The target is a CBS domain-containing protein from Natranaerobiales, and the stretch used here may be one domain of a longer chain. CBS domains usually occur in pairs, and many of them bind adenosine-containing nucleotides. The binder is a nanobody, a single antibody domain that reaches its target mainly through three loops, the CDRs. Residues in both chains are numbered sequentially along the sequences shown, not by an antibody scheme.

Target sequence: MFARDIMTKELITVSPETTVDQAAKIMSEKNISGLPVIDEDNRIMGIVTEGDLLGKHKKIDPPGYIEFLGGIIFTESQDEYFEQLQKYVATKVVQLMSTDVVTVTPDTPVEELPTLMDQKEIKRVLVTEKGKLIGIVSRADVIRALS

Starting nanobody: QVQLVESGGGLVQAGDSLRLSCAASGRTLSDANIGWFRQALGKEREFVAVITSNIDSTYYTDSVKGRFTISRDNAKNTVYLQMNSLKPEDTAVYYCARTSSTKMGELLRAEGYDYWGQGTQVTVSS

Co-folded model of the target and the binder:
């Protein structure tokens, strides 16, 4: 039994040109915390997570705000605040994404996936063939297959 | 200690092609993100292209998309920049650089790179 036999093939992905706003809406609407980033040839380029979008190191200028994806409080003029917010949400995911993507081939034995997931501390692996993203295997998929 | 050496620059006519090479000694390039940057006279060093370490994903600045191709040959420990349909605006010193950063935003900026080559001059005449 191989990764291709248990993988999810209906994938939700974004392009490197997808904005923070667009990515955040997808994550919220689909109730997912990470998006594979692919090019126009469906080749995997990276992954962007909710944590990347929230930017634990990202600040909007202090006089204007405290938080914006979960709620906001303003202390400056609305025009200045909206300008800063518009710049941030227009940021492209290519600027925030991680290149350290964990991938496997479609021929990877299912039995190898739990160890890989534990070693990399990940819940999902991406299945690629010739650099193209063809599927995702979750920890739950592996457990179902091996039980 | 890693050393990066660019080669393949020169003087060419507009429309011509050149292939730049970035070779390393001391460490392999197969596990490194390799970027190409260029610096025209009187300008800051700007991002051109990058190839990532584990999946060989590539990304290009808009002005070179479709004309330039970055590639890796692990057997030769070399990264190439194939530059087609060259324009006078492509005239610059081209540098290859190496980083282990896993954030693409860092790979797109010169400040994100730890090791640099000495550069190779590319001059495109009209």
């Amino acid at each position: 039994m191989f990764a291709r036999d248990i993988m999810t093939k209906e994938l939700i992905t974004v392009s490197p040109e997808t904005t923070v706003d667009q990515a955040a809406k997808i994550m919220s609407e689909k109730n997912i915390s990470g998006l594979p980033v692919i090019d126009e040839d469906n080749r995997i380029m990276g992954i962007v997570t909710e944590g990347d979008l929230l930017g634990k190191h990202k600040k909007i200028d202090p006089p204007g705000y405290i938080e914006f994806l979960g709620g906001i409080i303003f202390t400056e003029s609305q025009d200045e605040y909206f300008e800063q917010l518009q710049k941030y949400v227009a940021t492209k995911v290519v600027q925030l994404m991680s290149t350290d993507v964990v991938t496997v081939t479609p021929d990877t034995p299912v039995e190898e996936l739990p160890t890989l997931m534990d070693q990399k501390e990940i819940k999902r692996v991406l299945v690629t063939e010739k650099g193209k993203l063809i599927g995702i295997v979750s920890r739950a998929d592996v457990i179902r297959a091996l039980s | 200690q890693v050393q990066l050496v660019e080669s393949g620059g020169g003087l060419v006519q507009a429309g011509d092609s050149l292939r730049l090479s970035c070779a390393a000694s001391g460490r392999t390039l197969s596990d490194a993100n390799i970027g190409w940057f260029r610096q025209a006279l009187g300008k800051e060093r700007e991002f051109v292209a990058v190839i990532t370490s584990n999946i060989d994903s590539t990304y290009y600045t808009d002005s070179v998309k479709g004309r330039f191709t970055i590639s890796r040959d692990n057997a030769k420990n070399t990264v190439y920049l194939q530059m087609n349909s060259l324009k006078p605006e492509d005239t610059a010193v081209y540098y290859c650089a190496r980083t282990s950063s896993t954030k693409m935003g860092e790979l797109l900026r010169a400040e994100g790179y730890d090791y640099w080559g000495q550069g190779t001059q590319v001059t495109v005449s009209s």

The site is a mixed surface. Its helices contribute D52, V94, Q95 and L96, a strand contributes M45, and loops supply P16, E17, I44, H57, M97, S98, T99, D100, V101 and T103. Much of it is greasy, but the acids E17, D52 and D100 put negative charge around it, and the loop from M97 to V101 offers exposed backbone.

The starting nanobody meets this surface with CDR2 and CDR3. In CDR2, T52 sits against T99, the N54 side chain hydrogen-bonds to the backbone of V101, and I55 rests on I44 and M45. S57 hydrogen-bonds to the backbone of I44 and touches M45, while Y59 covers P16, M45 and V94 and hydrogen-bonds to E17. In CDR3, T102 pairs backbone to backbone with T99 and lies against D100, K103 forms a salt bridge with D52, and M104 settles among V94, M97 and T99 while its backbone pairs with that of M97.

Every structure and every verdict below is computed; nothing has been measured.

The first variant carries S57R in CDR2 and G105Y in CDR3. It scores far below the starting design, which stays the working design. S57 is a small residue bonded to the I44 backbone and touching M45, and G105 makes only light contact with V94 and Q95. With both replacements the model no longer settles on a reliable interface. Two bulky side chains in place of two tiny ones may simply not fit, though the pair cannot be separated.

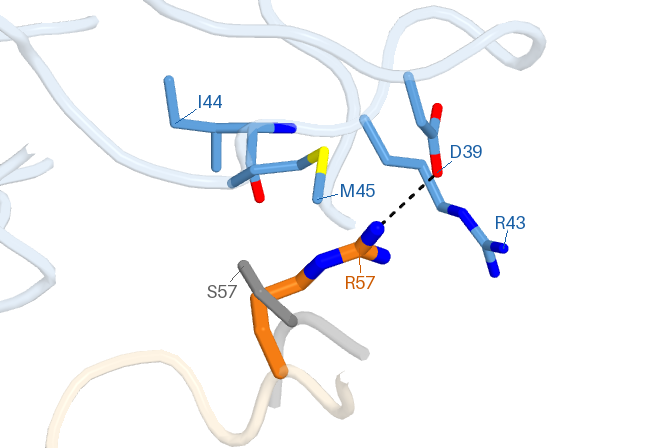
Close-up of S57R, old side chain gray and new one orange, with target residues D39, R43, I44 and M45 in blue. Only one of the repeated predictions is pictured each time, with dashes for its possible hydrogen bonds; only those that persist from model to model count as bonds in the text.

Another variant pairs M104V with G105S, neighbors in CDR3. It scores far below the working design, which is kept. V104 still pairs with the M97 backbone, but its side chain now reaches only M97, giving up V94 and T99. S105 gains a contact with Q95, and N54 adds a bond to the T99 backbone. Y59, however, leaves P16, E17 and V94 for M97 and the M45 backbone. The shorter valine probably fills the greasy pocket less well, but G105S may share the blame.

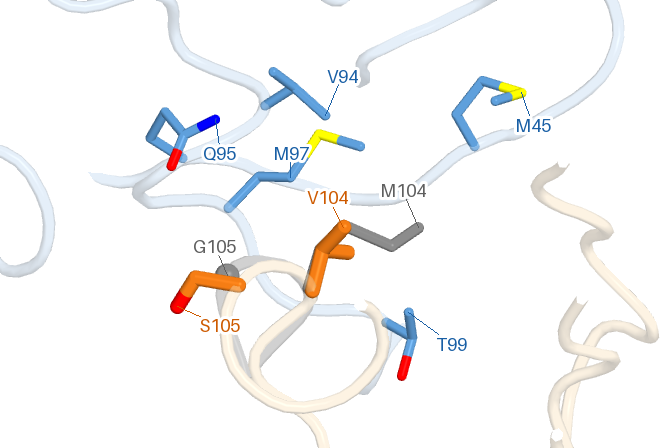
Close-up of M104V and G105S, with target residues M45, V94, Q95, M97 and T99.

K103A and L108A come together in the next variant, both in CDR3. The pair is predicted to be very harmful, and the working design does not change. K103 is the partner of D52, while L108 lightly touches V94 and Q95. Afterwards the model has no dependable placement for the binder. Alanine carries no charge to answer D52, which likely matters, but the loss of leucine's bulk could contribute too.

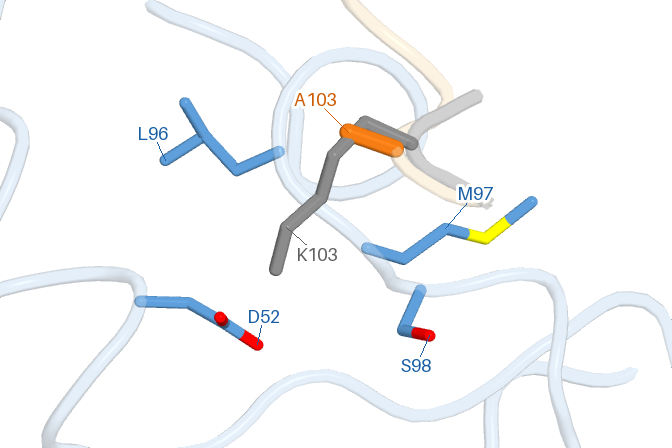
Close-up of K103A, with target residues D52, L96, M97 and S98.

Y59E is a single replacement in CDR2. It scores far below the working design and is not carried forward. The tyrosine lies over P16, M45 and V94 and hydrogen-bonds to E17; with glutamate there, the predicted interface falls apart. An acid facing E17 should be repelled, and it lacks the aromatic ring that covers the greasy residues.

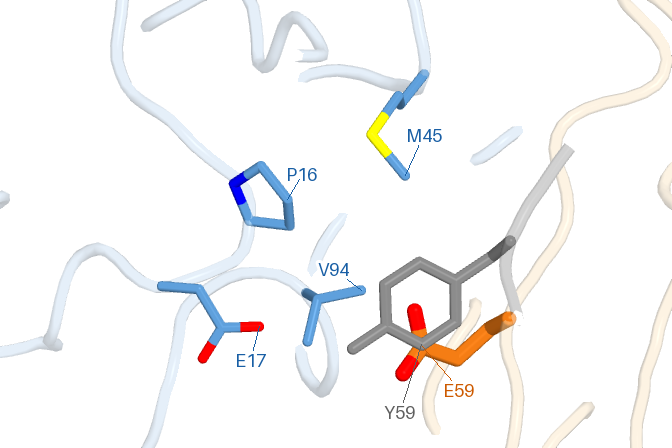
Close-up of Y59E, with target residues P16, E17, M45 and V94.

I55V, also alone and in CDR2, trims one carbon from a greasy side chain. It is predicted to be harmless, scoring about level with the working design, which stays as it is. I55 rests on I44 and M45; V55 keeps I44 and trades M45 for V101, while S57 loses its bond to the I44 backbone. One greasy contact replacing another may explain why so little changes.

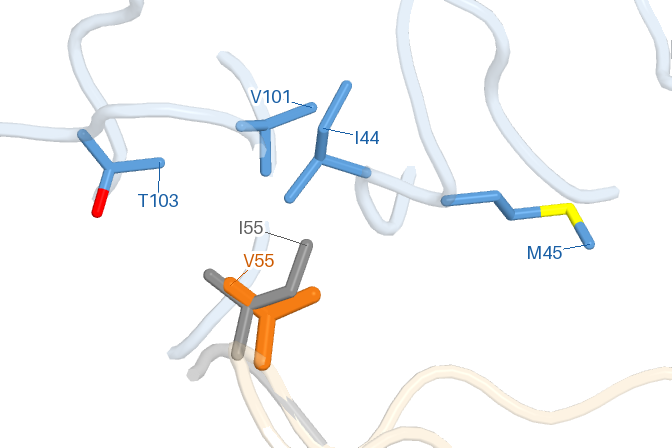
Close-up of I55V, with target residues I44, M45, V101 and T103.

T52V in CDR2 is joined by G105N in CDR3. Together they score far below the working design, which remains in place. V52 holds the same contact with T99 as the threonine did, and N105 even gains a backbone-to-backbone bond with Q95. Elsewhere, S57 drops its bond to I44, and Y59 loses P16 and E17. The new bond apparently does not make up for those losses, but which replacement causes them is unclear.

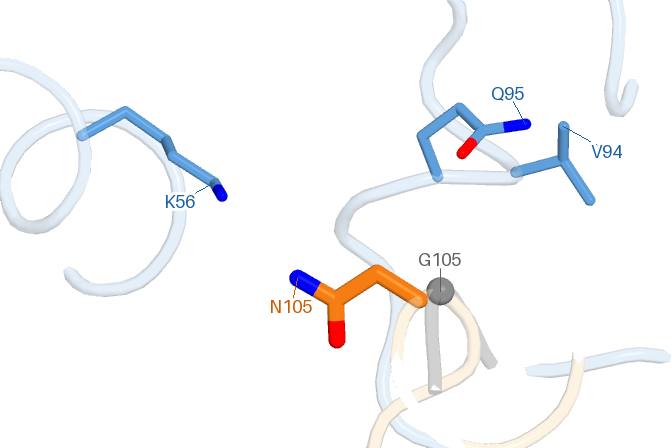
Close-up of G105N, with target residues K56, V94 and Q95.

S100D and K103R both fall in CDR3. This variant scores above the working design and replaces it. Position 100 of the binder has no steady contact with the target before or after. At 103 the lysine's salt bridge with D52 is absent from this model, and the arginine only grazes M97 and T99. The contacts therefore do not explain the gain. Arginine does preserve the positive charge near D52, and later models of this design show that salt bridge formed.

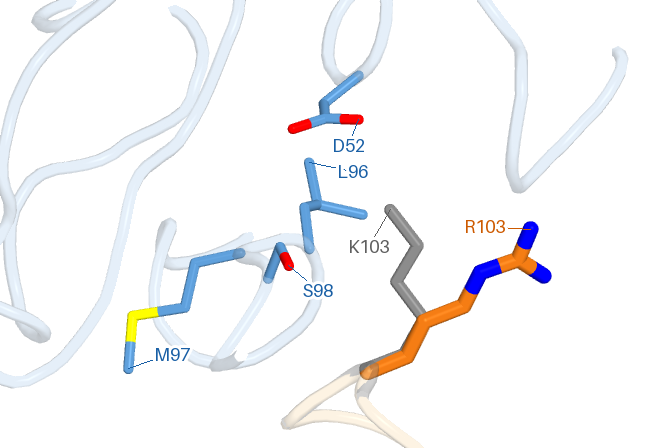
Close-up of K103R, with target residues D52, L96, M97 and S98.

On this new working design, S57N and Y59N change two CDR2 positions at once. The variant scores far below it and is dropped. S57 bonds to the I44 backbone, and Y59 spans P16, M45 and V94 while bonding to E17; after the change, neither has a trustworthy place in the model. Asparagine is polar and has no aromatic ring, so it is a poor stand-in for Y59, though S57N may add to the damage.

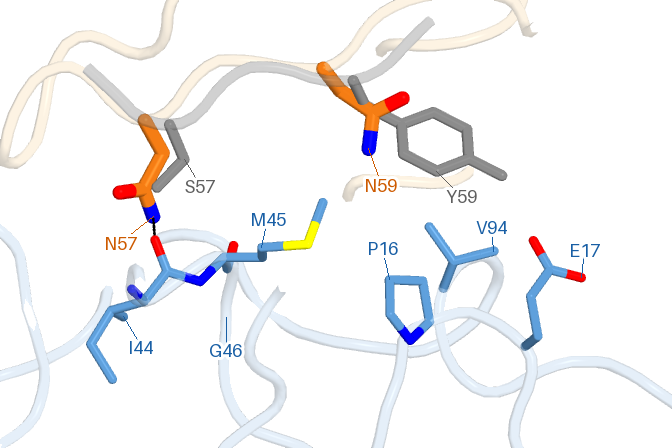
Close-up of Y59N and S57N, with target residues P16, E17, I44, M45, G46 and V94.

I55V returns, this time with L107M in CDR3. The pair scores above the working design and is carried forward. V55 keeps the contact with I44 that the isoleucine had. L107 only brushes T99, whereas M107 lies firmly against it, and N54 adds a bond to the T99 backbone beside its bond to V101. Since I55V alone made little difference in the earlier background, the longer, flexible methionine is the likelier source of the gain, but L107M is never tested by itself.

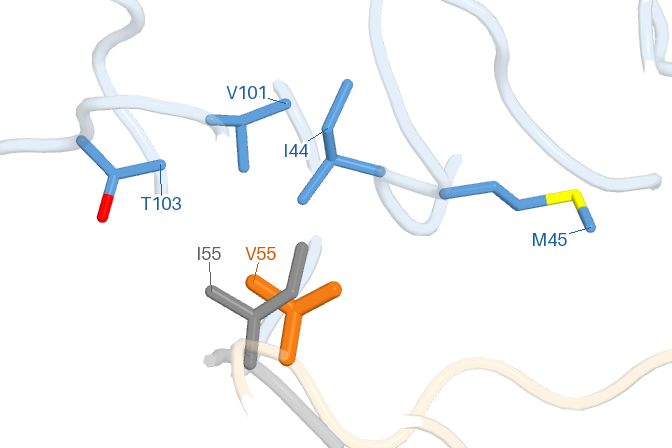
Close-up of I55V, with target residues I44, M45, V101 and T103.

L108E puts an acid into CDR3 where a leucine sits against V94. It scores far below the working design, which is retained. E108 leaves V94 and only skims Q95. G105 gains a backbone pairing with Q95, but Y59 loses both P16 and E17. A charged side chain is a poor match for greasy V94, which probably accounts for much of the drop.

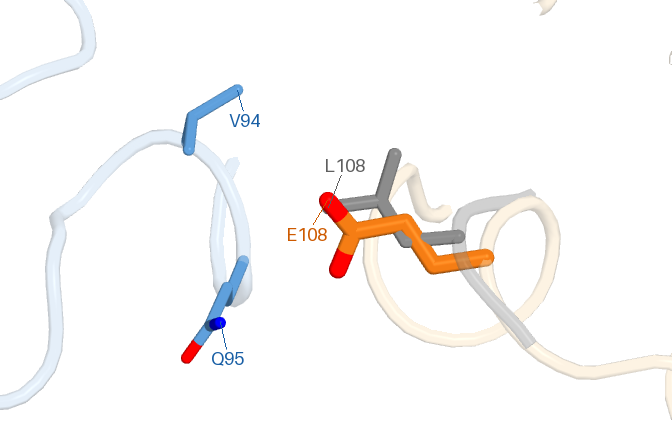
Close-up of L108E, with target residues V94 and Q95.

Y59I in CDR2 and R103Y in CDR3 make up the next variant. It is predicted to be very harmful, and the working design stands. I59 keeps M45 and V94 but loses P16 and the bond to E17. R103, now modelled in a salt bridge with D52, bonded to the L96 backbone and resting on S98, gives way to a tyrosine that touches only K56 and S98. L108 also comes away from V94, while G105 pairs with the Q95 backbone. Both replacements remove polar or charged partners for the target's acids, so either could be at fault.

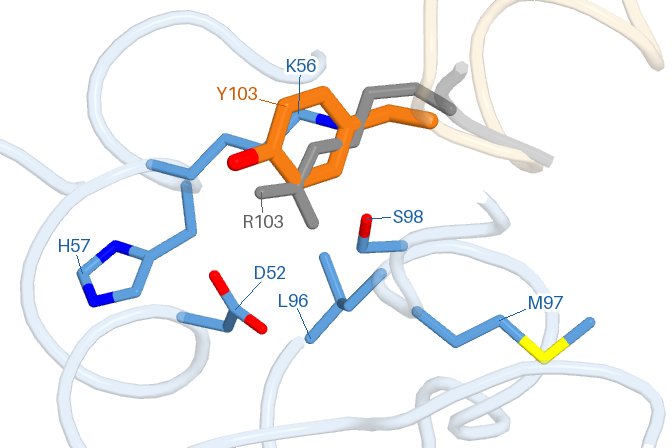
Close-up of R103Y, with target residues D52, K56, H57, L96, M97 and S98.

N54T in CDR2 is combined with M104L in CDR3. The variant scores below the working design, a plain loss rather than a collapse, and is set aside. T54 keeps the bond to the T99 backbone but exchanges the one to V101 for simple contact. L104 reproduces every contact of the methionine. G105 gains a pairing with the V94 backbone, while K65, a framework residue, loses its salt bridge with E17. The missing polar contacts may explain the drop, though M104L is not cleared.

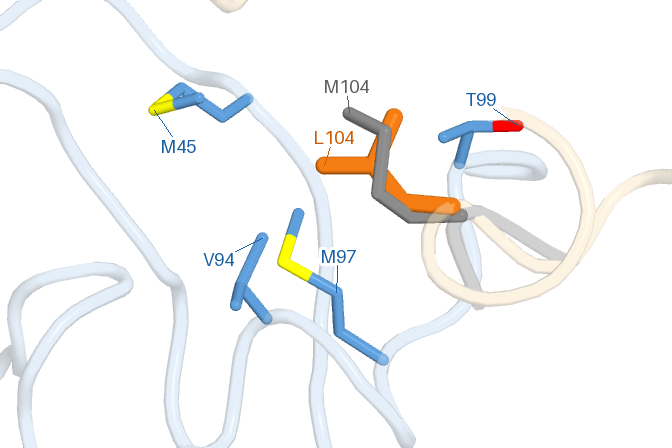
Close-up of M104L, with target residues M45, V94, M97 and T99.

M104Q tests that methionine position alone. It scores far below the working design, which does not change. The listed contacts are the same before and after: V94, M97 and T99, plus the backbone pairing with M97. Contacts alone therefore do not show the problem. The likeliest reason is polarity, since glutamine is similar in length but less at ease among greasy neighbors.

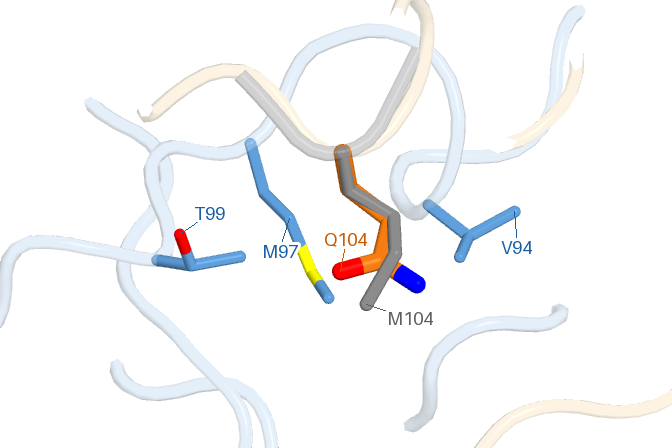
Close-up of M104Q, with target residues V94, M97 and T99.

T52V and N54D change two CDR2 residues. The variant scores below the working design and goes no further. V52 again keeps T99. D54 loses the bonds N54 makes to the backbones of T99 and V101, and it lies near the target's D100, an acid beside an acid. V55 shifts from I44 to M45, and the binder's D62 ends up close to E17. Charge repulsion is a reasonable explanation, although T52V is not tested separately.

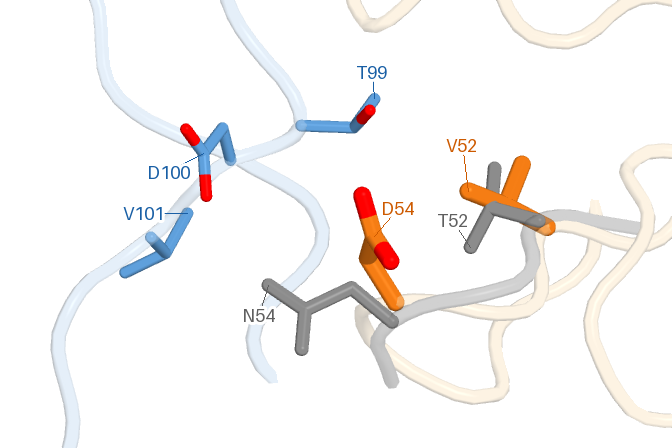
Close-up of N54D and T52V, with target residues T99, D100 and V101.

S57A is a single replacement in CDR2. It scores above the working design and becomes the new one. In the current model S57 touches M45 without its earlier bond to I44, and A57 makes the same contact. The contact list does not account for the gain, but a small, nonpolar side chain plausibly suits the space beside M45 better than a hydroxyl with no partner.

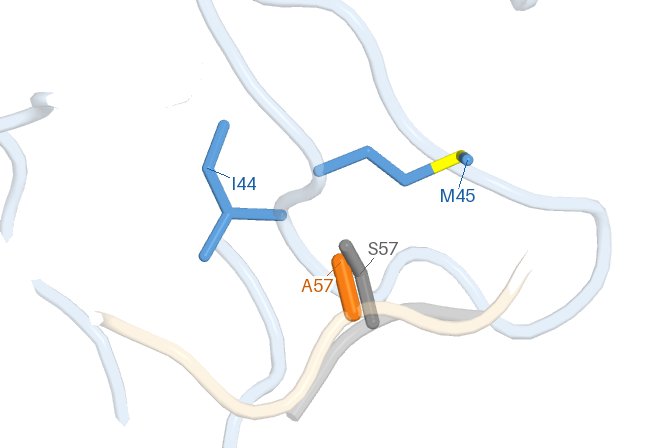
Close-up of S57A, with target residues I44 and M45.

T102N swaps one polar CDR3 side chain for another. It is predicted to be harmless, about level with the working design, and is not adopted. N102 keeps the backbone bonds to T99 and the contact with D100; only N54's bond to the T99 backbone disappears. Much of what this position does runs through its backbone, which may be why the change is tolerated.

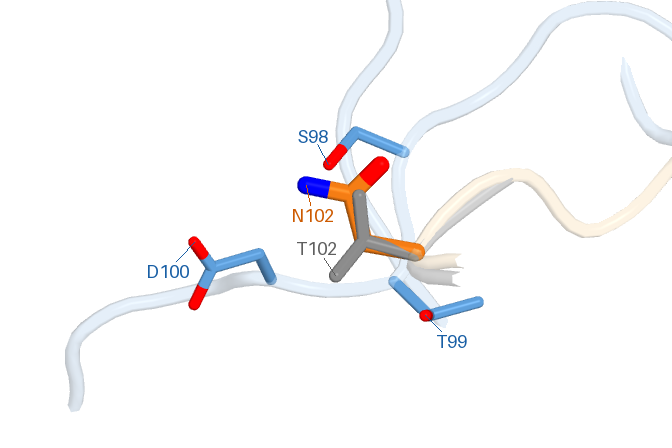
Close-up of T102N, with target residues S98, T99 and D100.

T102L and G105Y, both in CDR3, are made together. The variant scores far below the working design, which is kept. L102 retains the bonds to T99 and the contact with D100, and Y105 touches V94 and Q95 as lightly as the glycine does. The contacts do not explain so large a loss. A greasy side chain beside D100 and a bulky ring in place of glycine are both suspects.

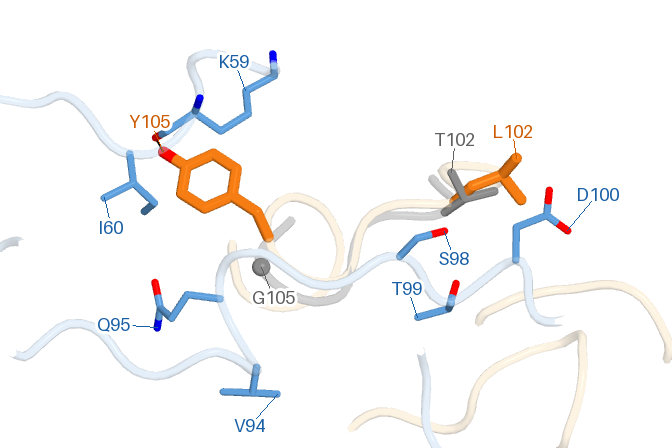
Close-up of T102L and G105Y, with target residues K59, I60, V94, Q95, S98, T99 and D100.

The best design overall is therefore the one that includes S57A, together with S100D, K103R, I55V and L107M from the earlier gains. It scores far above the starting nanobody, and its interface is modelled with confidence.

Final design: QVQLVESGGGLVQAGDSLRLSCAASGRTLSDANIGWFRQALGKEREFVAVITSNVDATYYTDSVKGRFTISRDNAKNTVYLQMNSLKPEDTAVYYCARTDSTRMGEMLRAEGYDYWGQGTQVTVSS

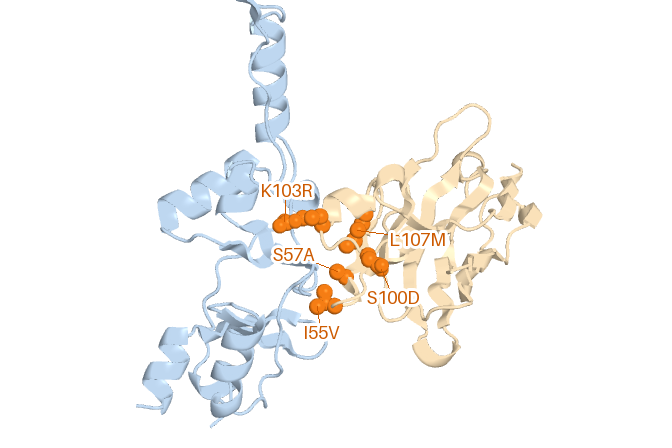
The whole final complex, target pale blue and binder pale orange, with the side chains that differ from the start as orange spheres.

What the predictions favor at this site is a greasy center ringed by well-placed polar and positive groups. Position 59 carries much of the CDR2 side and favors tyrosine, whose ring covers P16, M45 and V94 while it bonds to E17. Glutamate fails there on its own, and asparagine and isoleucine fail in company. Position 104 favors methionine among V94, M97 and T99: glutamine alone is costly, and valine and leucine appear only in losing pairs. Position 108 favors a greasy side chain against V94 and rejects an acid.

Position 103 favors a positive charge facing D52. Arginine arrives in a winning pair, while alanine and tyrosine occur only in pairs that lose badly. At 54, asparagine's bonds to the backbones of T99 and V101 look worth keeping, since both variants that change it score lower, though neither isolates it. At 57, small and nonpolar is favored: alanine helps alone, while arginine and asparagine sit in failed pairs.

Other positions are more forgiving or less certain. Valine serves as well as isoleucine at 55, and asparagine as well as threonine at 102. Methionine at 107 looks useful against T99 but is untested alone. Every change to G105 belongs to a variant that scores far lower, so leaving the glycine is the cautious choice, not a proven rule.

Above all, the predictions advise against placing acids close to E17 or D100, polar groups in the greasy pocket around V94 and M97, or bulk where CDR2 passes M45. A preserved contact list is not enough: several variants keep their contacts and still score much lower, so the character of a side chain matters as much as what it touches.